# Stepwise changes to a minibinder against antibiotic biosynthesis monooxygenase

The target is an antibiotic biosynthesis monooxygenase from Actinomycetota.

Target sequence: MQAAGVTDDSARVVTVFRSRLREDAGANGYYELTAKLDARARAMPGFVDAKTFTAADGERVTVVTFDNAEHQRAWGQDPEHREAQRRGREEFYSEYSISVCEERHRGVFRRG

Starting binder sequence: MSVEEMIRRTIENIEKTIRDLEERAEQGQSPEDAREDAAALVILRNPLEDLRRELRRLERELRNQ

All structures and binding outcomes described here are predicted by computation, and none has been measured.

## 1. T10I and N13Y

Binder Thr10, in helix 1, rests against target Gly26 and Tyr31 and hydrogen-bonds to the Ala27 backbone, while binder Asn13 only grazes target Gly26, Ala27 and Glu32. With T10I and N13Y, the design ranks lower than the start, which remains the running best. No reliable binding pose emerges. Losing the threonine hydroxyl may contribute, but its effect cannot be separated from that of the added tyrosine.

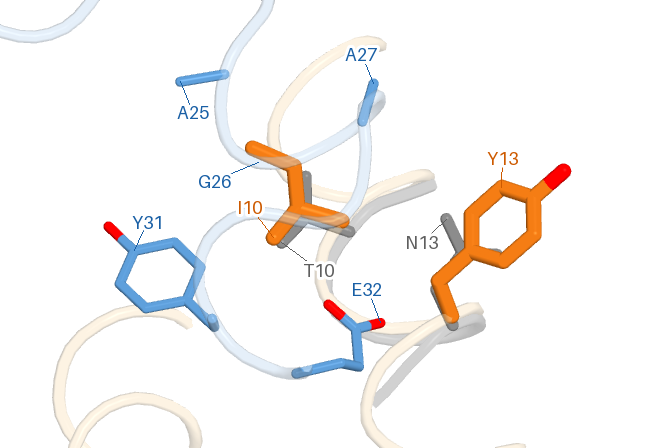
T10I and N13Y are laid onto the earlier pose, with old side chains gray, new ones orange, and target residues, including Gly26, Ala27 and Tyr31, blue. The close-ups each come from a single predicted structure, whose polar contacts are dashed; a bond that most other predictions lack is treated as absent in the text.

## 2. M6Y, T17K and P47W

This step replaces binder Met6, Thr17 and Pro47. Met6 touches target Glu23 and Asp24, Thr17 meets target Glu32, and Pro47 lies against target Tyr31. Computed binding goes down sharply. The variant cannot be placed with confidence, possibly because the new aromatic rings crowd the interface.

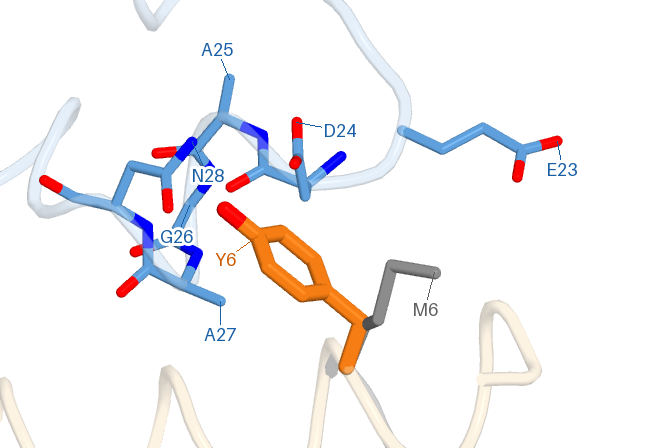
M6Y is overlaid on the earlier pose beside target Glu23 through Asn28.

## 3. L44I

Binder Leu44, in helix 2, contacts target Tyr31 and Ala35. The change L44I is computed to be favorable and enters the running best. Ile44 retains the Ala35 contact and touches target Glu32 in place of Tyr31. Its differently branched side chain may fit the target helix better in this pose.

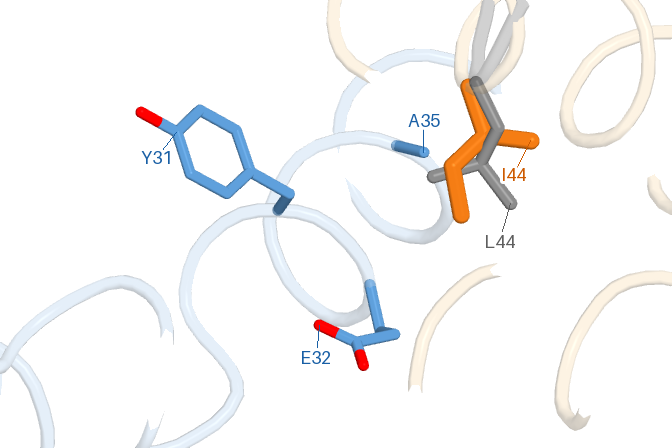
L44I is shown with target Tyr31, Glu32 and Ala35.

## 4. T10D and D20K

T10D replaces the binder threonine beside target Gly26, Ala27 and Tyr31, and D20K reverses the charge of binder Asp20, which has no stable target contact. The variant is expected to be a stronger binder, and both changes are carried forward.

The pose shifts. Binder Asp10 lies against target Tyr31, hydrogen-bonds to it and forms a salt bridge with target Arg60, while binder Lys20 pairs with target Glu32. Binder Val3 reaches target Ala56, and binder Met6 leaves target Glu23 for Asp57 and Gly58. Binder Ile14 loses target Glu32, and the two chains' Ala39 residues part. Complementary charges probably explain the gain, though neither change is isolated here.

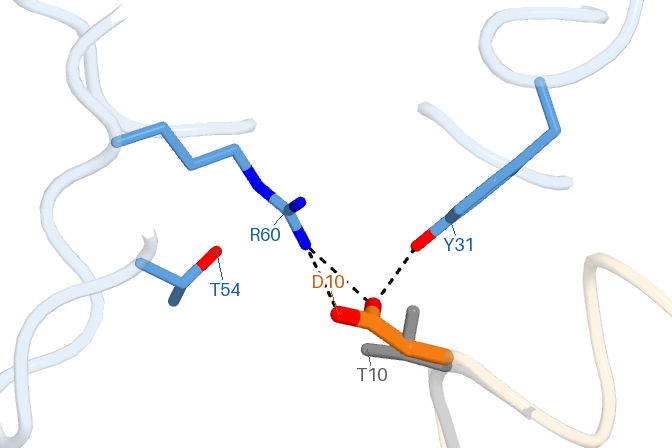
T10D appears with target Tyr31, Thr54 and Arg60, with the old binder laid onto the new pose.

## 5. N13F, I43N and I44M

In the running best, binder Asn13 touches target Tyr31, Ile43 lies across target Asp38, Ala39 and Arg42, and Ile44 meets target Ala35. Changing them to Phe, Asn and Met is computed to be strongly unfavorable. No dependable pose results. One possible cause is that polar Asn43 is a poor substitute for the nonpolar surface of isoleucine.

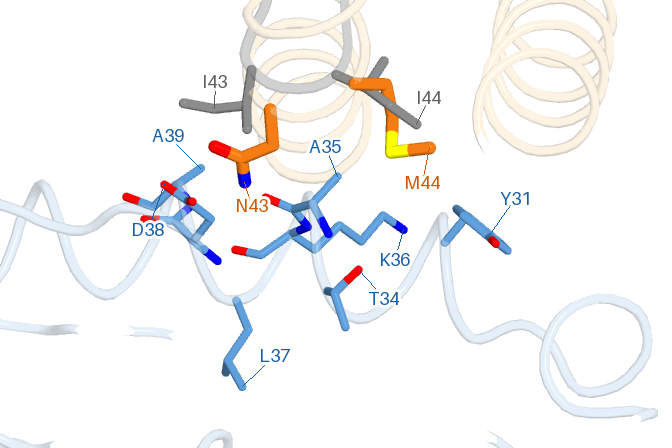
I43N and I44M are placed on the earlier pose near target Tyr31, Ala35, Asp38 and Ala39.

## 6. V3Y, I14L and I43K

These changes affect binder Val3 at target Ala56, Ile14 at target Tyr31, and Ile43 at target Asp38, Ala39 and Arg42. The variant ranks far lower than the running best. Each new side chain keeps its predecessor's partners, but Lys43 brings a positive charge close to target Arg42, and binder Thr17 loses contact with target Tyr31. Charge repulsion plausibly contributes, although the other changes may share the cost.

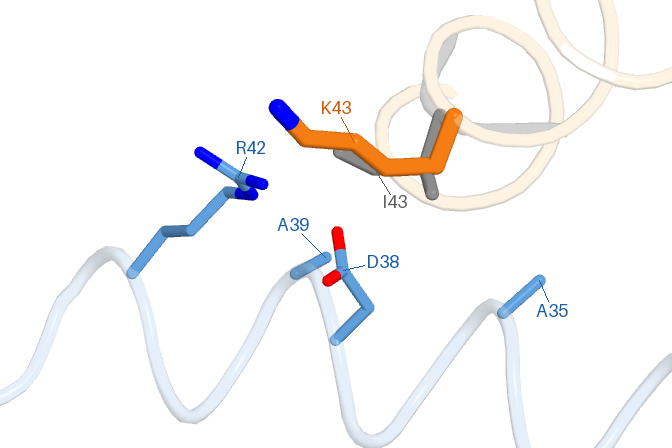
I43K is shown among target Ala35, Asp38, Ala39 and Arg42.

## 7. V3F and N13D

V3F enlarges the binder residue touching target Ala56, and N13D adds a negative charge to one touching target Tyr31. Computed binding goes down. Both keep those partners, with Phe3 also reaching target Ala55 and Asp13 reaching target Gly26. The added contacts do not explain the decline.

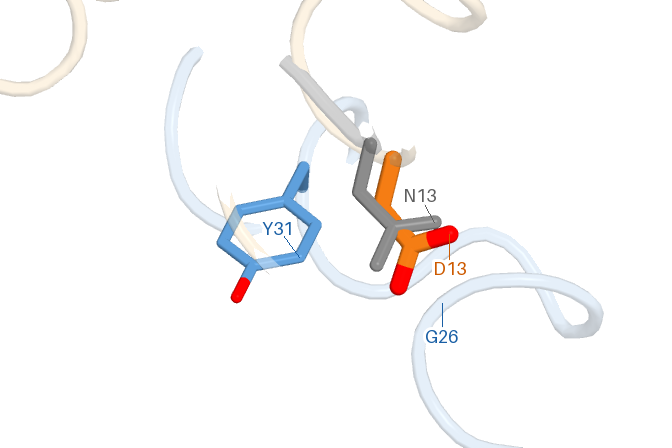
N13D is drawn beside target Gly26 and Tyr31.

## 8. I43R and I44W

Binder Ile43 and Ile44, which together cover target Ala35, Asp38, Ala39 and Arg42, become Arg and Trp. The result is expected to be a much weaker binder. Its placement on the target is uncertain. Arg43 may be repelled by target Arg42, and tryptophan may be too large for the space over target Ala35.

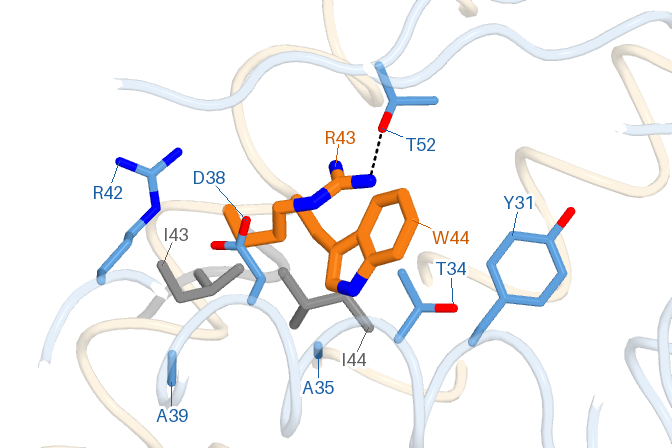
I43R and I44W appear with target residues including Tyr31, Ala35, Asp38 and Arg42.

## 9. D10T, N13Q and E32D

D10T restores threonine where binder Asp10 engages target Tyr31 and Arg60. N13Q lengthens another neighbor of target Tyr31, and E32D shortens the binder's own Glu32, which has no lasting target contact. This combination ranks far lower.

The pose shifts and recovers features of the start. Binder Thr10 touches target Gly26 and Tyr31, and both it and Gln13 hydrogen-bond to the target Ala27 backbone. Binder Met6 returns to target Glu23, and binder Glu36 gains a salt bridge with target Arg40, but Val3 loses target Ala56 and Met6 loses target Asp57 and Gly58. This suggests that Asp10 helps hold the better-ranked pose, and that new polar contacts elsewhere do not compensate.

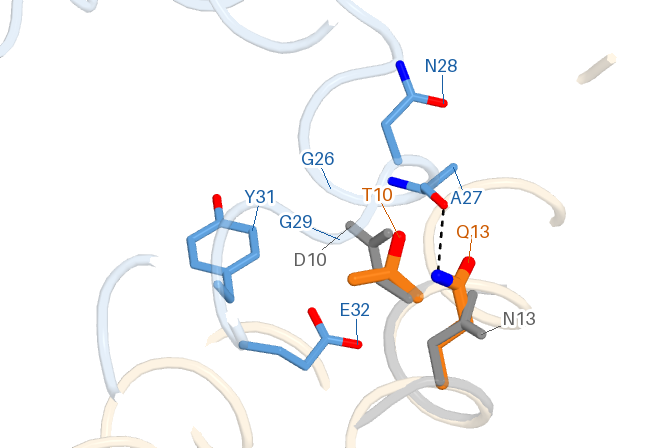
D10T and N13Q are shown near target Gly26, Ala27 and Tyr31, with the old binder laid onto the new pose.

## 10. L21H and I44Y

Binder Leu21 leans on target Glu32, and binder Ile44 on target Ala35. With L21H and I44Y, computed binding goes down steeply. The prediction settles on no trustworthy pose. Both changes exchange aliphatic side chains for more polar rings, which may fit poorly against the target helix.

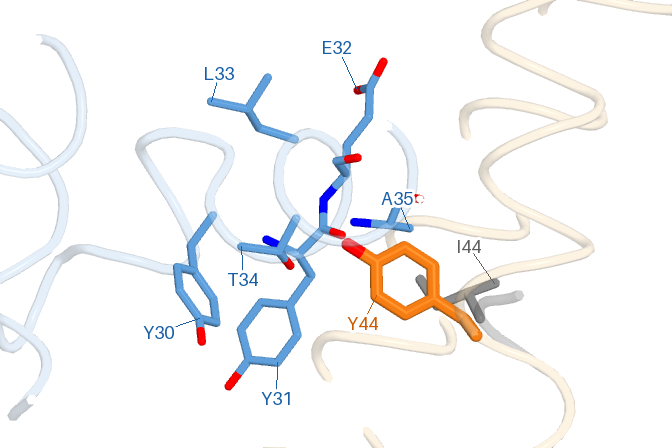
I44Y is overlaid on the earlier pose beside target Tyr30 through Ala35.

## 11. N13F, A40F and I43W

Aromatic residues replace binder Asn13 at target Tyr31, Ala40 at target Ala35 and Lys36, and Ile43 at target Asp38, Ala39 and Arg42. The set is computed to be highly unfavorable. No reliable complex is obtained. Crowding is a reasonable inference, since a site that alanine already reaches may leave little room for a ring.

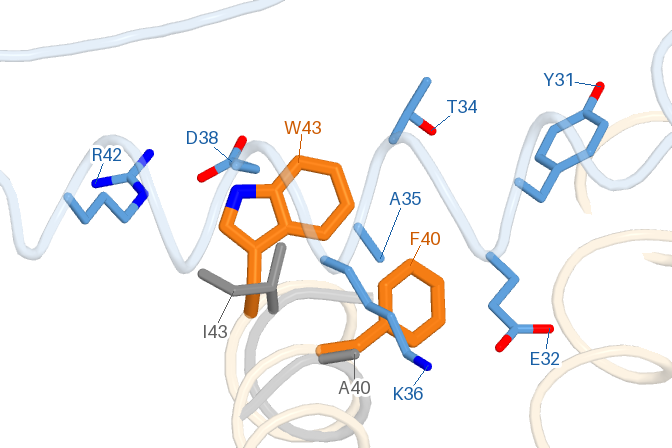
I43W and A40F are set on the earlier pose near target Ala35, Lys36, Asp38 and Arg42.

## 12. N13D

This step isolates N13D, at the binder asparagine touching target Tyr31. The variant ranks far lower than the running best. Asp13 contacts target Gly26 and Tyr31, and binder Arg9 gains target Glu23, while binder Val3 loses target Ala56 and Met6 loses target Asp57 and Gly58. Because Asp and Asn are similar in size, the added charge or lost amide is the likely cause. The milder decline in step 7 hints that Phe3 partly cushions this change.

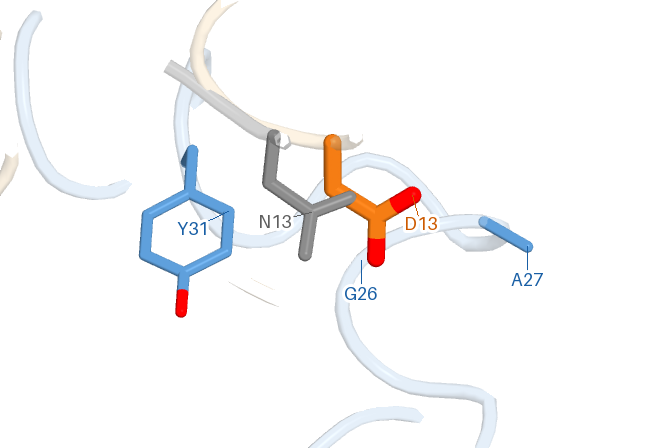
N13D is shown with target Gly26, Ala27 and Tyr31.

## 13. L21H and I43V

L21H alters the binder contact with target Glu32, while I43V trims the side chain facing target Asp38, Ala39 and Arg42. A much weaker binder is expected. The pose is unresolved. His21 is shared with step 10, which makes it a suspect, but reduced packing by Val43 could also matter.

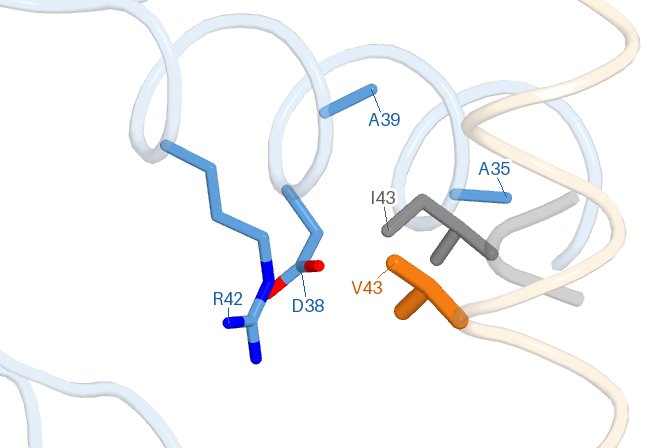
I43V is laid onto the earlier pose with target Ala35, Asp38, Ala39 and Arg42.

## 14. N13I, T17K and R24K

Of the binder residues changed here, Asn13 touches target Tyr31, Thr17 touches target Tyr31 and Glu32, and Arg24 forms a salt bridge with target Glu32 while lying near target Lys36. Computed binding goes down by a wide margin. The binder adopts a different pose, with Ile13 on target Gly26 and Ala27, Lys17 paired with target Glu32, and Lys24 without a regular partner. The new salt bridge apparently cannot offset the lost Tyr31 packing and Arg24 pairing.

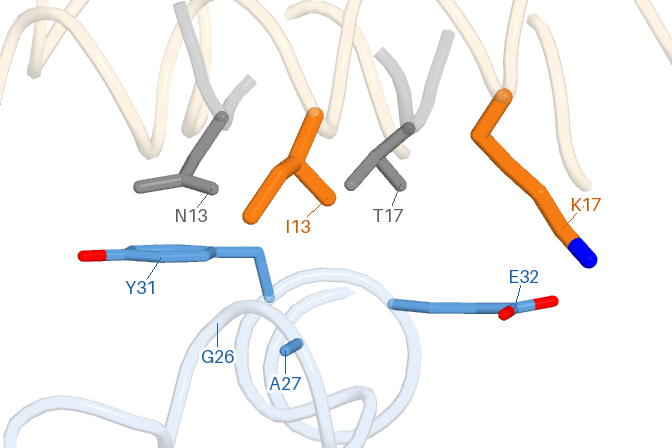
T17K and N13I appear with target Gly26, Ala27, Tyr31 and Glu32.

## 15. V3F

Binder Val3, which contacts target Ala56, becomes phenylalanine with no accompanying change. The variant ranks about level with the running best and is not adopted. Phe3 still touches Ala56, so the site seems to accept a larger side chain without benefiting from it.

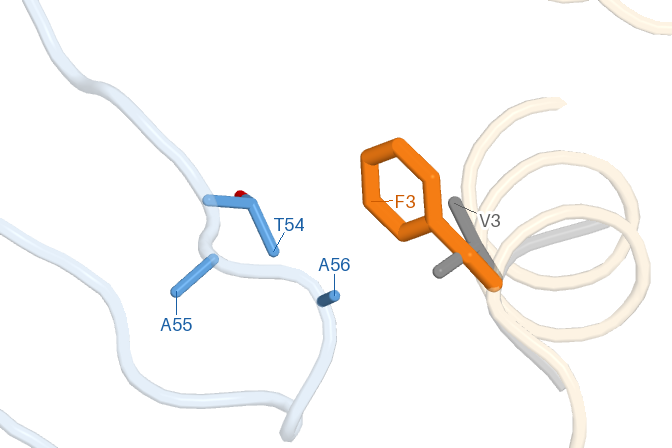
V3F is drawn beside target Thr54, Ala55 and Ala56.

## 16. D10V

D10V removes the binder carboxylate that hydrogen-bonds to target Tyr31 and pairs with target Arg60. This single change is computed to be strongly unfavorable. No convincing pose remains. Valine can form neither polar interaction, which supports an anchoring role for Asp10 and agrees with step 9.

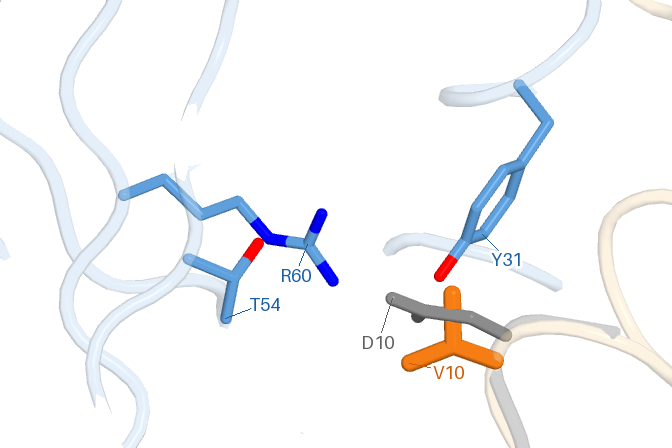
D10V is overlaid on the earlier pose near target Tyr31, Thr54 and Arg60.

## 17. M6I, I44L and E54N

Binder Met6 lies along target Ala56, Asp57 and Gly58, binder Ile44 meets target Ala35, and binder Glu54 has no persistent target contact. With M6I, I44L and E54N, computed binding goes up, and the variant becomes the running best.

Ile6 only skims target Thr54 through Gly58, Leu44 keeps the Ala35 contact, and Asn54 gains no partner. These contacts do not explain the gain, and no single change can be credited. The return of leucine suggests that the advantage of isoleucine in step 3 may depend on the pose.

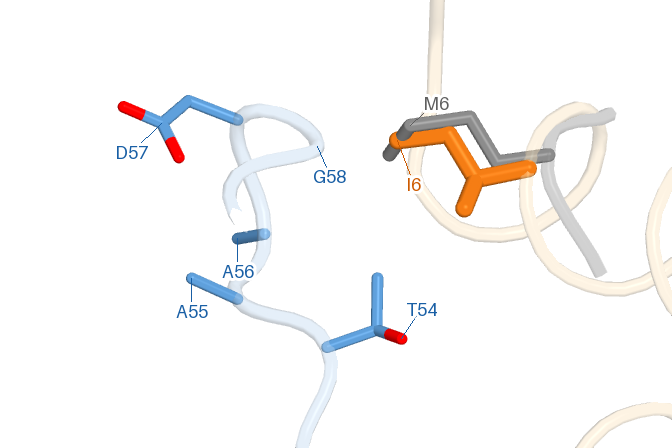
M6I is shown alongside target Thr54 through Gly58.

## 18. K20H

K20H replaces the binder lysine that forms a salt bridge with target Glu32. Computed binding is essentially unchanged, and the running best keeps Lys20. His20 makes only glancing contact with Glu32, while binder Leu44 gains target Tyr31. The salt bridge appears dispensable, perhaps because binder Arg24 also pairs with Glu32 or because the added packing compensates.

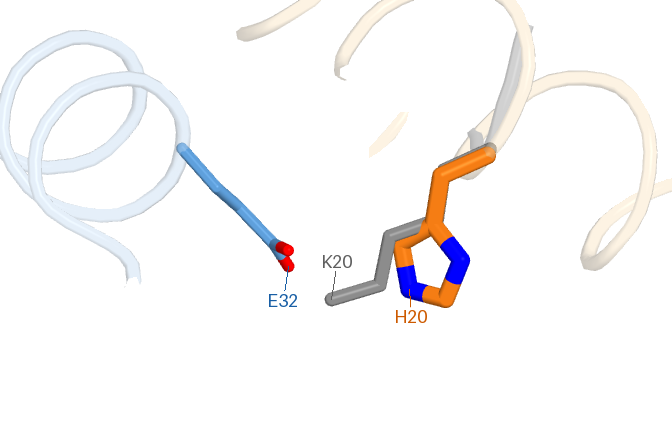
K20H is drawn with target Glu32.

## Final design and target preferences

The best design overall comes from step 17 and ranks far higher than the start. It carries M6I, T10D, D20K and E54N, with position 44 back at leucine, and its interface is predicted with confidence.

Final binder sequence: MSVEEIIRRDIENIEKTIRKLEERAEQGQSPEDAREDAAALVILRNPLEDLRRNLRRLERELRNQ

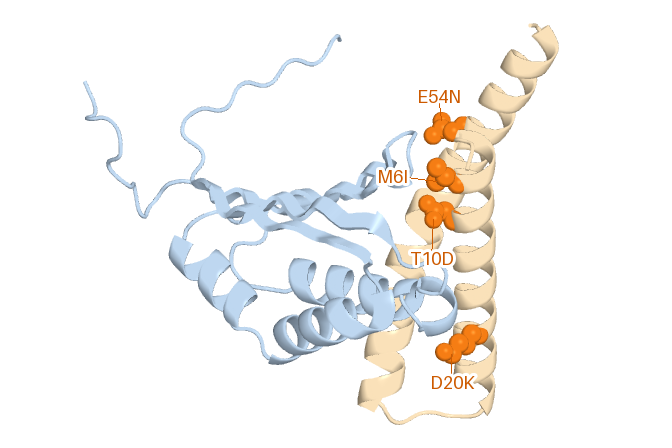
The final complex shows the target in pale blue and the binder in pale orange, with side chains that differ from the start as orange spheres.

The predictions favor a binder whose first helix engages target Tyr31 and Glu32. The clearest preferences are aspartate at binder position 10, linking target Tyr31 and Arg60, and neutral asparagine over aspartate at position 13. Binder Ile14, Thr17 and Leu21 provide packing, while Lys20 and Arg24 complement target Glu32. Binder position 20 also tolerates histidine, and position 3 accepts valine or phenylalanine.

On the second helix, the predictions favor compact nonpolar side chains against the target surface around Ala35 and Ala39: alanine at binder position 40, isoleucine at 43, and leucine or isoleucine at 44. They disfavor variants with aromatic rings at these sites, polar or positive residues at 43, lysine at 17 or histidine at 21, although that evidence comes entirely from combined changes.